Engineer: The surface this nanobody covers lies on chorismate mutase from Actinomycetes, across helices and their adjoining loops.

The target sequence is: MLALRGATQVASNDPHEIVRATTELLRELVTRNALDPADLISIWFTASPDLTAAYPARAAREMGFVDVPLMCASEIDVPGGSPRAVRVLIHTHSARPRAEAAHVYLHGAASLRPDLVTGAPAGSVEA

The starting nanobody is: EVQLVESGGGVVQPGGSLRLSCVASRIIFRLSTMAWYRQTPGNQRDWLATIASNGFILYADSVKGRFTVSRDNAKNTVYLQMNSLRPEDTALYYCRDSRRDYWGQGTLVTVSS

Here is the predicted structure of the unmutated complex.
């Protein structure tokens, strides 16, 4: 079993942008990890509090992931948090070791790791 | 029981093309998610492509741009068009009904001069 993390950022609270960006993120997570989508166990989506126009999970349904349990949640509204972010946690059947997991951070989401450069405490890093 | 029968394998020269077929029976094919895999001796089966019932398609990076998956619901058939074949593509090719985890018996593809 393997867990995968990803995040992306959209330009606005727009339902089409949220679904498109989430589809892009899911496609990259699946393809970079060489996974048949049928081996996915569960997908958890979170959205920053400023994203309310669509459930990111709609992307998975439109991609035909009809048998995978999906959950969406709004993120806690921590001051200074990144705006317009969609994050994903996937659990999947896989023989790959944890060290080979390809986590995916698209667009502005790469900035979610400032602690890796500066040594800042983990609690100051958006996940 | 579900039966998946692959066909279209054979021997081809590098740079050549083959089209694989997988005919499904005893399933509601229009609702199925179908996938192609391949296996070399001593290795795990490698995922190549998946086509969902609504036509959404995903490819493994190793075959993107060279292989094309398609389906014909009237014939209960999924296809794998393989172009620009390389010796590394030599393998036993399987189709999978991913929802029910059924596998075909495989069709052998050999790419050699």

Numbering runs sequentially along each chain, with no antibody scheme. What does that surface offer?

Analyst: Target residues V30, P37, M63 and F65 form a hydrophobic patch, bordered by R27 and T31, with acidic D36, D39 and D67 nearby. The binder meets them with CDR2, CDR3 and some framework. All structures and outcomes here are computed, so real binding may differ. Each mutant is compared with the parent sequence, the best design so far.

Engineer: Binder I57 makes a backbone hydrogen bond to target R27, and L58 rests against R27, P37 and F65. Tell me if I57F with L58G compromises predicted binding.

Analyst: Yes, it is compromised in the model. The binder docks differently, and both new residues only graze target T31. Glycine probably leaves the hydrophobic patch uncovered, though either edit could contribute.

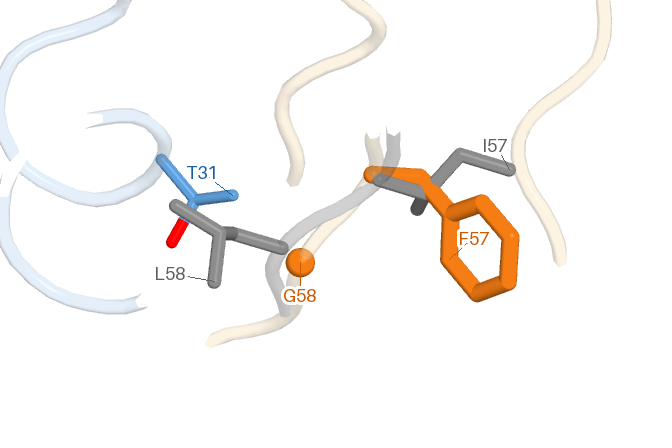
I57F and L58G near target T31, with the old binder laid onto the new pose, old side chains gray, new ones orange and target residues blue. Only one of the repeated predictions is pictured each time, with dashes for its possible hydrogen bonds; the description keeps to bonds found in a majority of the models.

Engineer: Binder A52 grazes target M63 and G64, I57 bonds to R27, and R99 forms a salt bridge with D67. Comment on whether A52M, I57E and R99K together favour or disfavour predicted binding.

Analyst: They strongly disfavour it in the model. The pose changes: M52 lies against target V30, P37 and F65, E57 has no steady partner, and K99 meets D36 and bridges to D39. These contacts don't single out a cause.

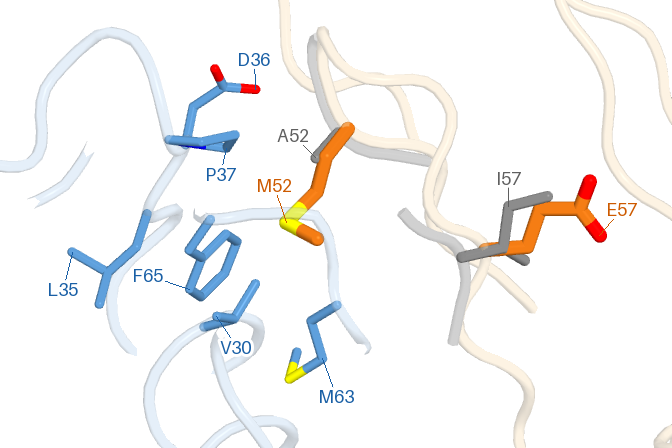
A52M and I57E near target V30, P37, M63 and F65, with the old binder laid onto the new pose.

Engineer: Binder L58 covers the patch, S98 hydrogen-bonds to target D36, and R99 pairs with D67. Does the combination L58T, S98G and R99S leave predicted binding unchanged?

Analyst: No, predicted binding falls steeply, and no reliable docking emerges. Hydrophobic bulk, a hydroxyl and a positive charge all go at once, and any of those losses could matter.

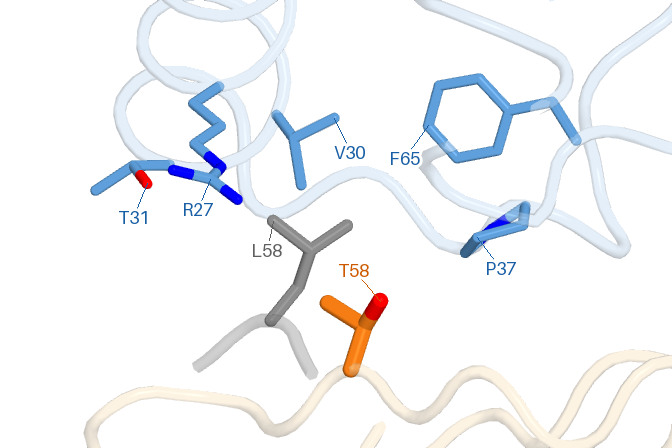
L58T near target R27, V30, T31, P37 and F65.

Engineer: Binder F56 lies against target T23, R27 and M63. Tell me if F56N compromises modelled binding.

Analyst: Yes, it is predicted to be badly compromised. N56 still touches target M63 and hydrogen-bonds to the backbone of E62 and M63, while binder W47 gains V30 and D61 gains T31. This edit stands alone, so the added polar contacts apparently cannot replace a ring lying on methionine and arginine side chains.

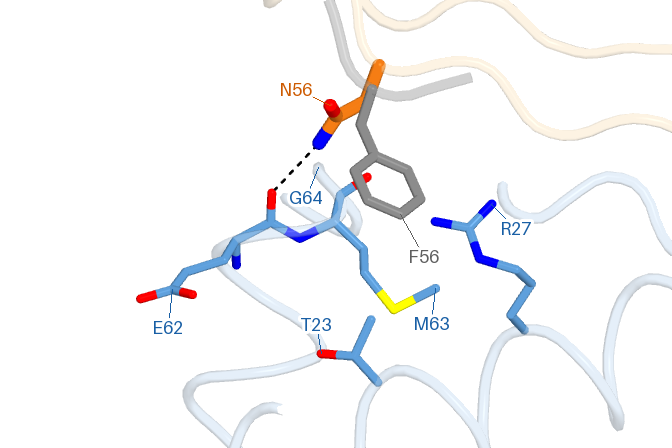
F56N near target T23, R27, E62, M63 and G64.

Engineer: Binder F56 and L58 both touch target R27, with F56 also on T23 and M63, and L58 on P37 and F65. Comment on whether F56S with L58I favours or disfavours predicted binding.

Analyst: The pair is expected to disfavour it. S56 merely brushes target E62 and M63, and I58 keeps only F65. Reduced hydrophobic coverage is the likely cost.

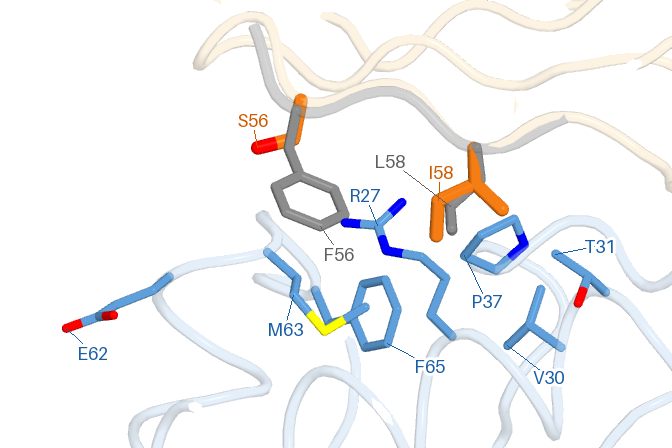
F56S and L58I near target R27, P37, E62, M63 and F65.

Engineer: Binder A52 skims target M63 and G64, N54 hydrogen-bonds to the E62 backbone, and F56 covers T23, R27 and M63. Does the set A52W, N54I and F56W leave predicted binding unchanged?

Analyst: No, it drops sharply in the model, which cannot place the binder with confidence. The tryptophans may crowd the loop, and isoleucine's side chain cannot hydrogen-bond.

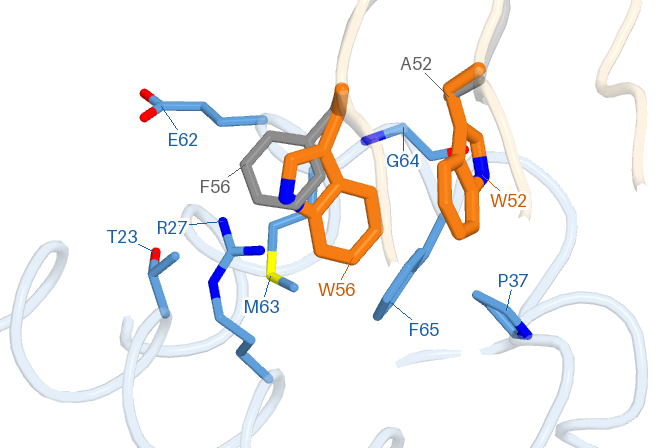
A52W and F56W laid onto the earlier design's pose, near target R27, P37, M63 and F65.

Engineer: Binder A52 sits beside target M63 and G64, and R96 forms salt bridges with D36 and D39. Tell me if A52E with R96Y compromises predicted binding.

Analyst: Yes, severely, and the prediction offers no dependable pose. Plausibly, glutamate puts a charge against the hydrophobic patch while tyrosine removes the aspartates' positive partner.

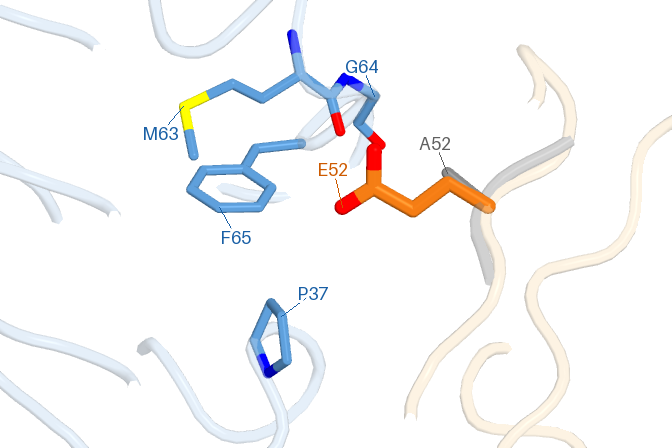
A52E laid onto the earlier design's pose, near target P37, M63, G64 and F65.

Engineer: Binder S53 has no steady contact with the target. Comment on whether S53A favours or disfavours predicted binding.

Analyst: It favours binding in the model, so S53A enters the parent sequence. A53 has no steady contact either, which leaves the gain unexplained, though an effect on loop shape is possible.

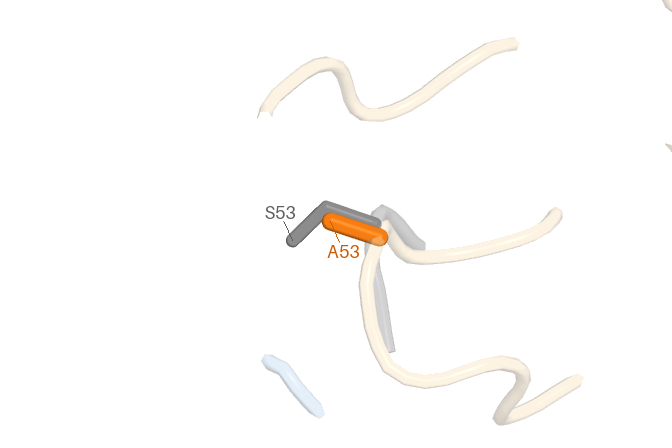
S53A, with no target residue close enough to be drawn.

Engineer: Binder F56 rests on target T23, R27 and M63, R96 pairs with D36 and D39, and S98 bonds to D36. Does the combination F56L, R96K and S98F leave predicted binding unchanged?

Analyst: No, predicted binding goes far down, with no trustworthy docking. Keeping a hydrophobe at 56 and a positive charge at 96 isn't enough here. Their shapes may matter, or the phenylalanine may fit poorly beside target D36.

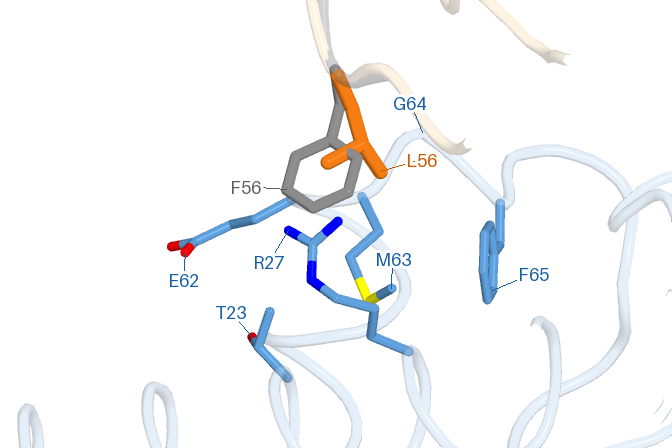
F56L laid onto the earlier design's pose, near target T23, R27, M63 and F65.

Engineer: Binder A52 still only grazes target M63 and G64, and I57 holds its backbone bond to R27. Tell me if A52M with I57E compromises predicted binding.

Analyst: It doesn't; it is predicted to strengthen it, and both edits join the parent sequence. M52 reaches target P37, G64 and F65, and E57 keeps the backbone bond. Binder L58 gains V30, while the backbones of Y59 and D61 hydrogen-bond to T31. Flexible methionine probably fills space that alanine leaves empty, though neither edit is isolated. The earlier mutant with this pair also carries R99K and lacks S53A, so context appears to matter.

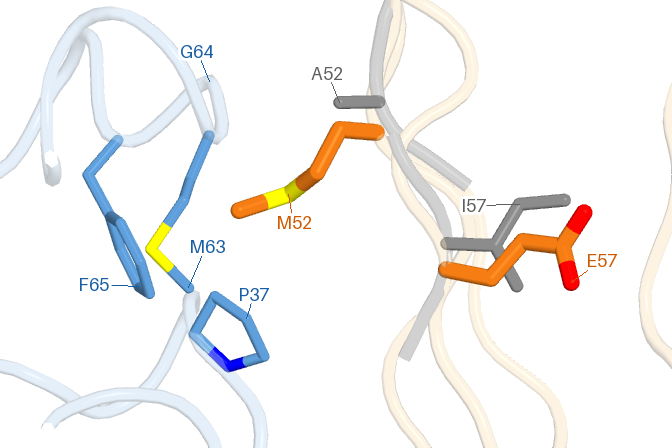
A52M and I57E near target P37, M63, G64 and F65.

Engineer: Binder R30 has no steady target contact, N54 bonds to the target E62 backbone, and F56 lies on T23, R27 and M63. Comment on whether R30S, N54D and F56N together favour or disfavour predicted binding.

Analyst: They are predicted to disfavour it heavily. S30 has no steady partner, D54 only brushes target E62 and M63, and N56 bonds to the E62 backbone. The hydrogen bonds to T31 disappear. Losing the ring may be enough, given F56N alone, and aspartate also lacks asparagine's hydrogen-bond donor.

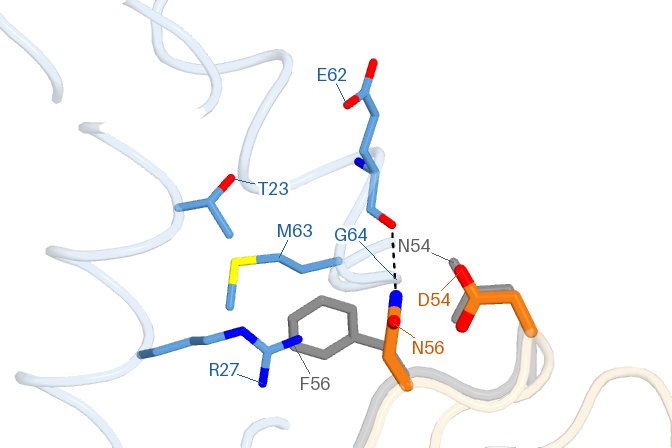
N54D and F56N near target T23, R27, E62, M63 and G64.

Engineer: In the parent sequence, L58 now touches target R27, V30 and P37, and S98 rests on A38. Does L58Y with S98T leave predicted binding unchanged?

Analyst: No, modelled binding goes down a long way. T98 stays on target A38, while Y58 covers P37, M63 and F65 and hydrogen-bonds to the M63 backbone. Binder F56 trades T23 and R27 for E62, and Y59 loses its bond to T31. Accommodating the tyrosine hydroxyl may pull CDR2 out of place, although S98T could contribute.

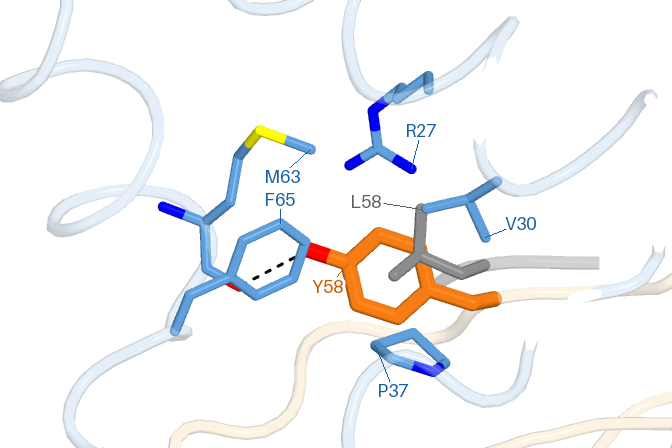
L58Y near target R27, V30, P37, M63 and F65.

Engineer: Binder Y59 bonds through its backbone to target T31, and S98 touches A38. Tell me if Y59F with S98R compromises predicted binding.

Analyst: No, predicted binding is about the same, and the parent sequence stays. F59 keeps the backbone bond, which needs no hydroxyl. R98 gains a salt bridge to target D67 as R99 loses its own, so the arginines seem simply to trade roles.

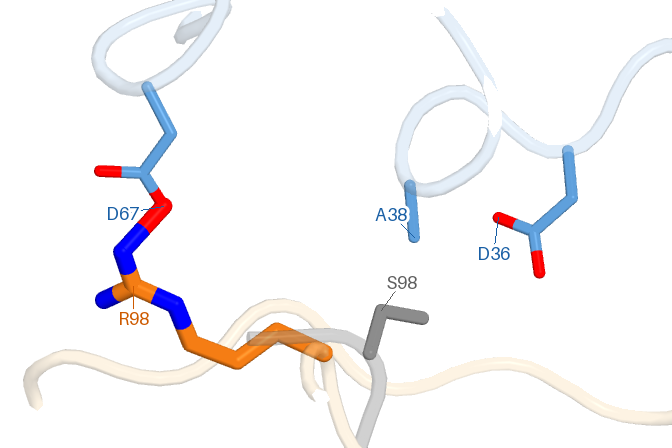
S98R near target D36, A38 and D67.

Engineer: Binder F56 contacts target T23, R27 and M63, L58 contacts R27, V30 and P37, and Y59 bonds to T31. Comment on whether F56V, L58K and Y59F together favour or disfavour predicted binding.

Analyst: They greatly disfavour it in the model, and the binder's placement becomes uncertain. Y59F appears tolerated in the previous mutant, so suspicion falls on the lost ring at 56 and the charge brought to the hydrophobic patch at 58.

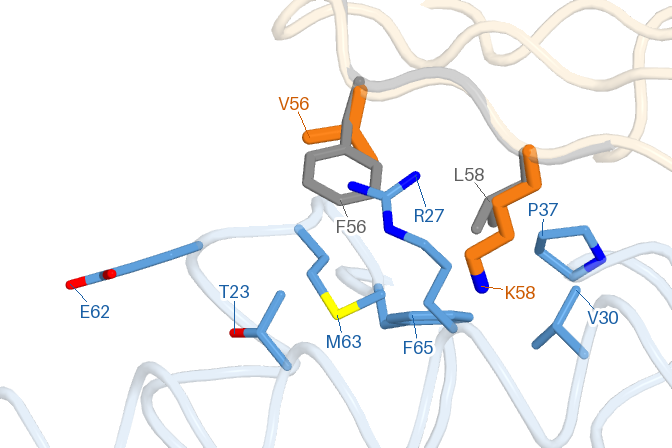
F56V and L58K laid onto the earlier design's pose, near target R27, V30, P37, M63 and F65.

Engineer: Binder S32 has no steady target contact, L58 lies on target R27, V30 and P37, and R99 pairs with D67. Does the set S32A, L58F and R99K leave predicted binding unchanged?

Analyst: No, predicted binding goes up, and all three enter the parent sequence. F58 spans target V30, P37, M63 and F65, K99 keeps the D67 salt bridge, and A32 has no steady contact. Binder S98 returns from A38 to D36 and W47 gains P37, though D61 loses its backbone bond to T31. A ring without tyrosine's hydroxyl plausibly suits the patch, but the credit can't be divided. R99K evidently isn't always harmful.

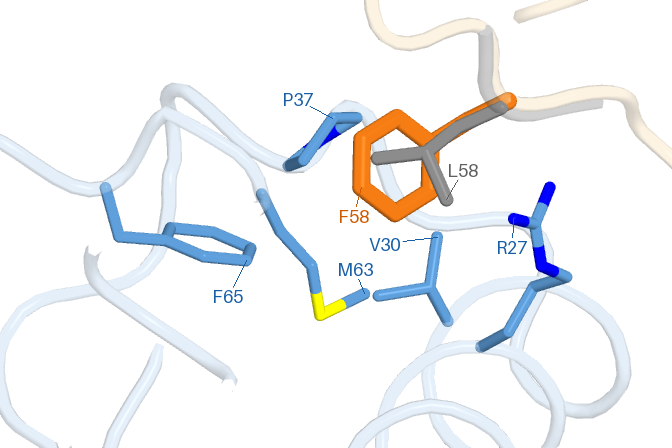
L58F near target R27, V30, P37, M63 and F65.

Engineer: Binder T50 hydrogen-bonds to target D36 and touches P37, N54 bonds to the E62 backbone, and S98 also bonds to D36. Tell me if T50V, N54Y and S98K together compromise predicted binding.

Analyst: Yes, predicted binding suffers greatly, and no convincing pose remains, so the parent sequence stays. Each edit replaces a small hydrogen-bonding side chain, which probably disrupts the polar contacts around the patch.

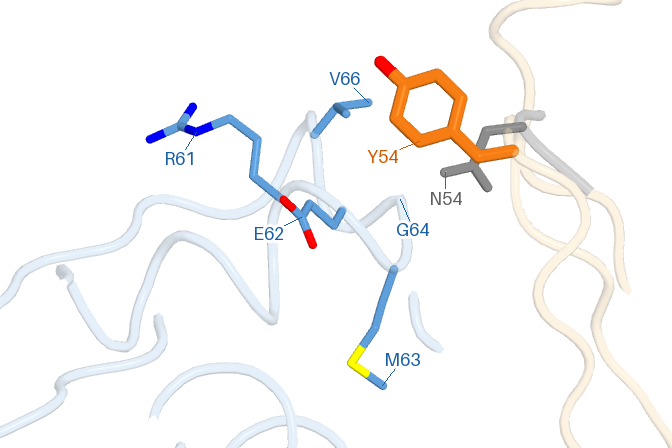
N54Y near target R61, E62, M63, G64 and V66.

Engineer: Which design comes out best overall?

Analyst: The one carrying S32A, A52M, S53A, I57E, L58F and R99K. It is predicted to bind far better than the starting nanobody, with a confidently modelled interface.

Its sequence is: EVQLVESGGGVVQPGGSLRLSCVASRIIFRLATMAWYRQTPGNQRDWLATIMANGFEFYADSVKGRFTVSRDNAKNTVYLQMNSLRPEDTALYYCRDSKRDYWGQGTLVTVSS

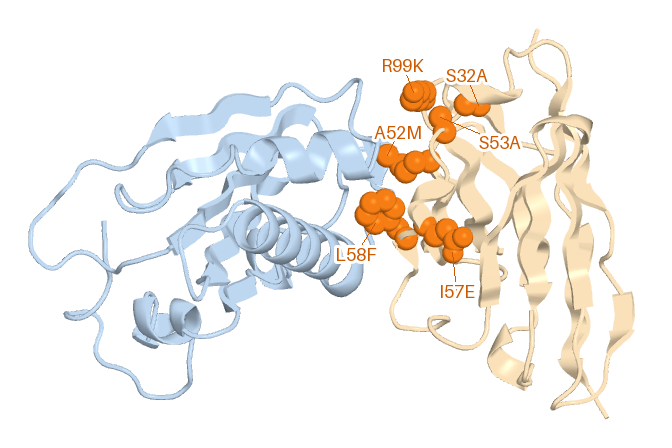
The whole final complex, with the target pale blue, the binder pale orange and side chains that differ from the start as orange spheres.

Engineer: What does this target want from a binder?

Analyst: The predictions favour nonpolar cover over target V30, P37, M63 and F65, supplied by binder W47, M52 and F58, with F56 against R27 and M63. Binder positions 57 and 59 hydrogen-bond through their backbones, so their side chains seem freer.

Around that core, they favour hydrogen-bonding side chains: binder Y37, T50 and S98 for target D36, and N54 for the E62 backbone. Positive charges complete the interface, with binder R96 facing D36 and D39, and lysine or arginine at 99 facing D67.

They argue against replacing F56, most clearly with asparagine. Less certainly, since these edits come in groups, they argue against glutamate or tryptophan at 52, small, charged or hydroxyl-bearing residues at 58, and replacing N54 or R96. Extra hydrogen bonds don't appear to repay disturbed hydrophobic packing.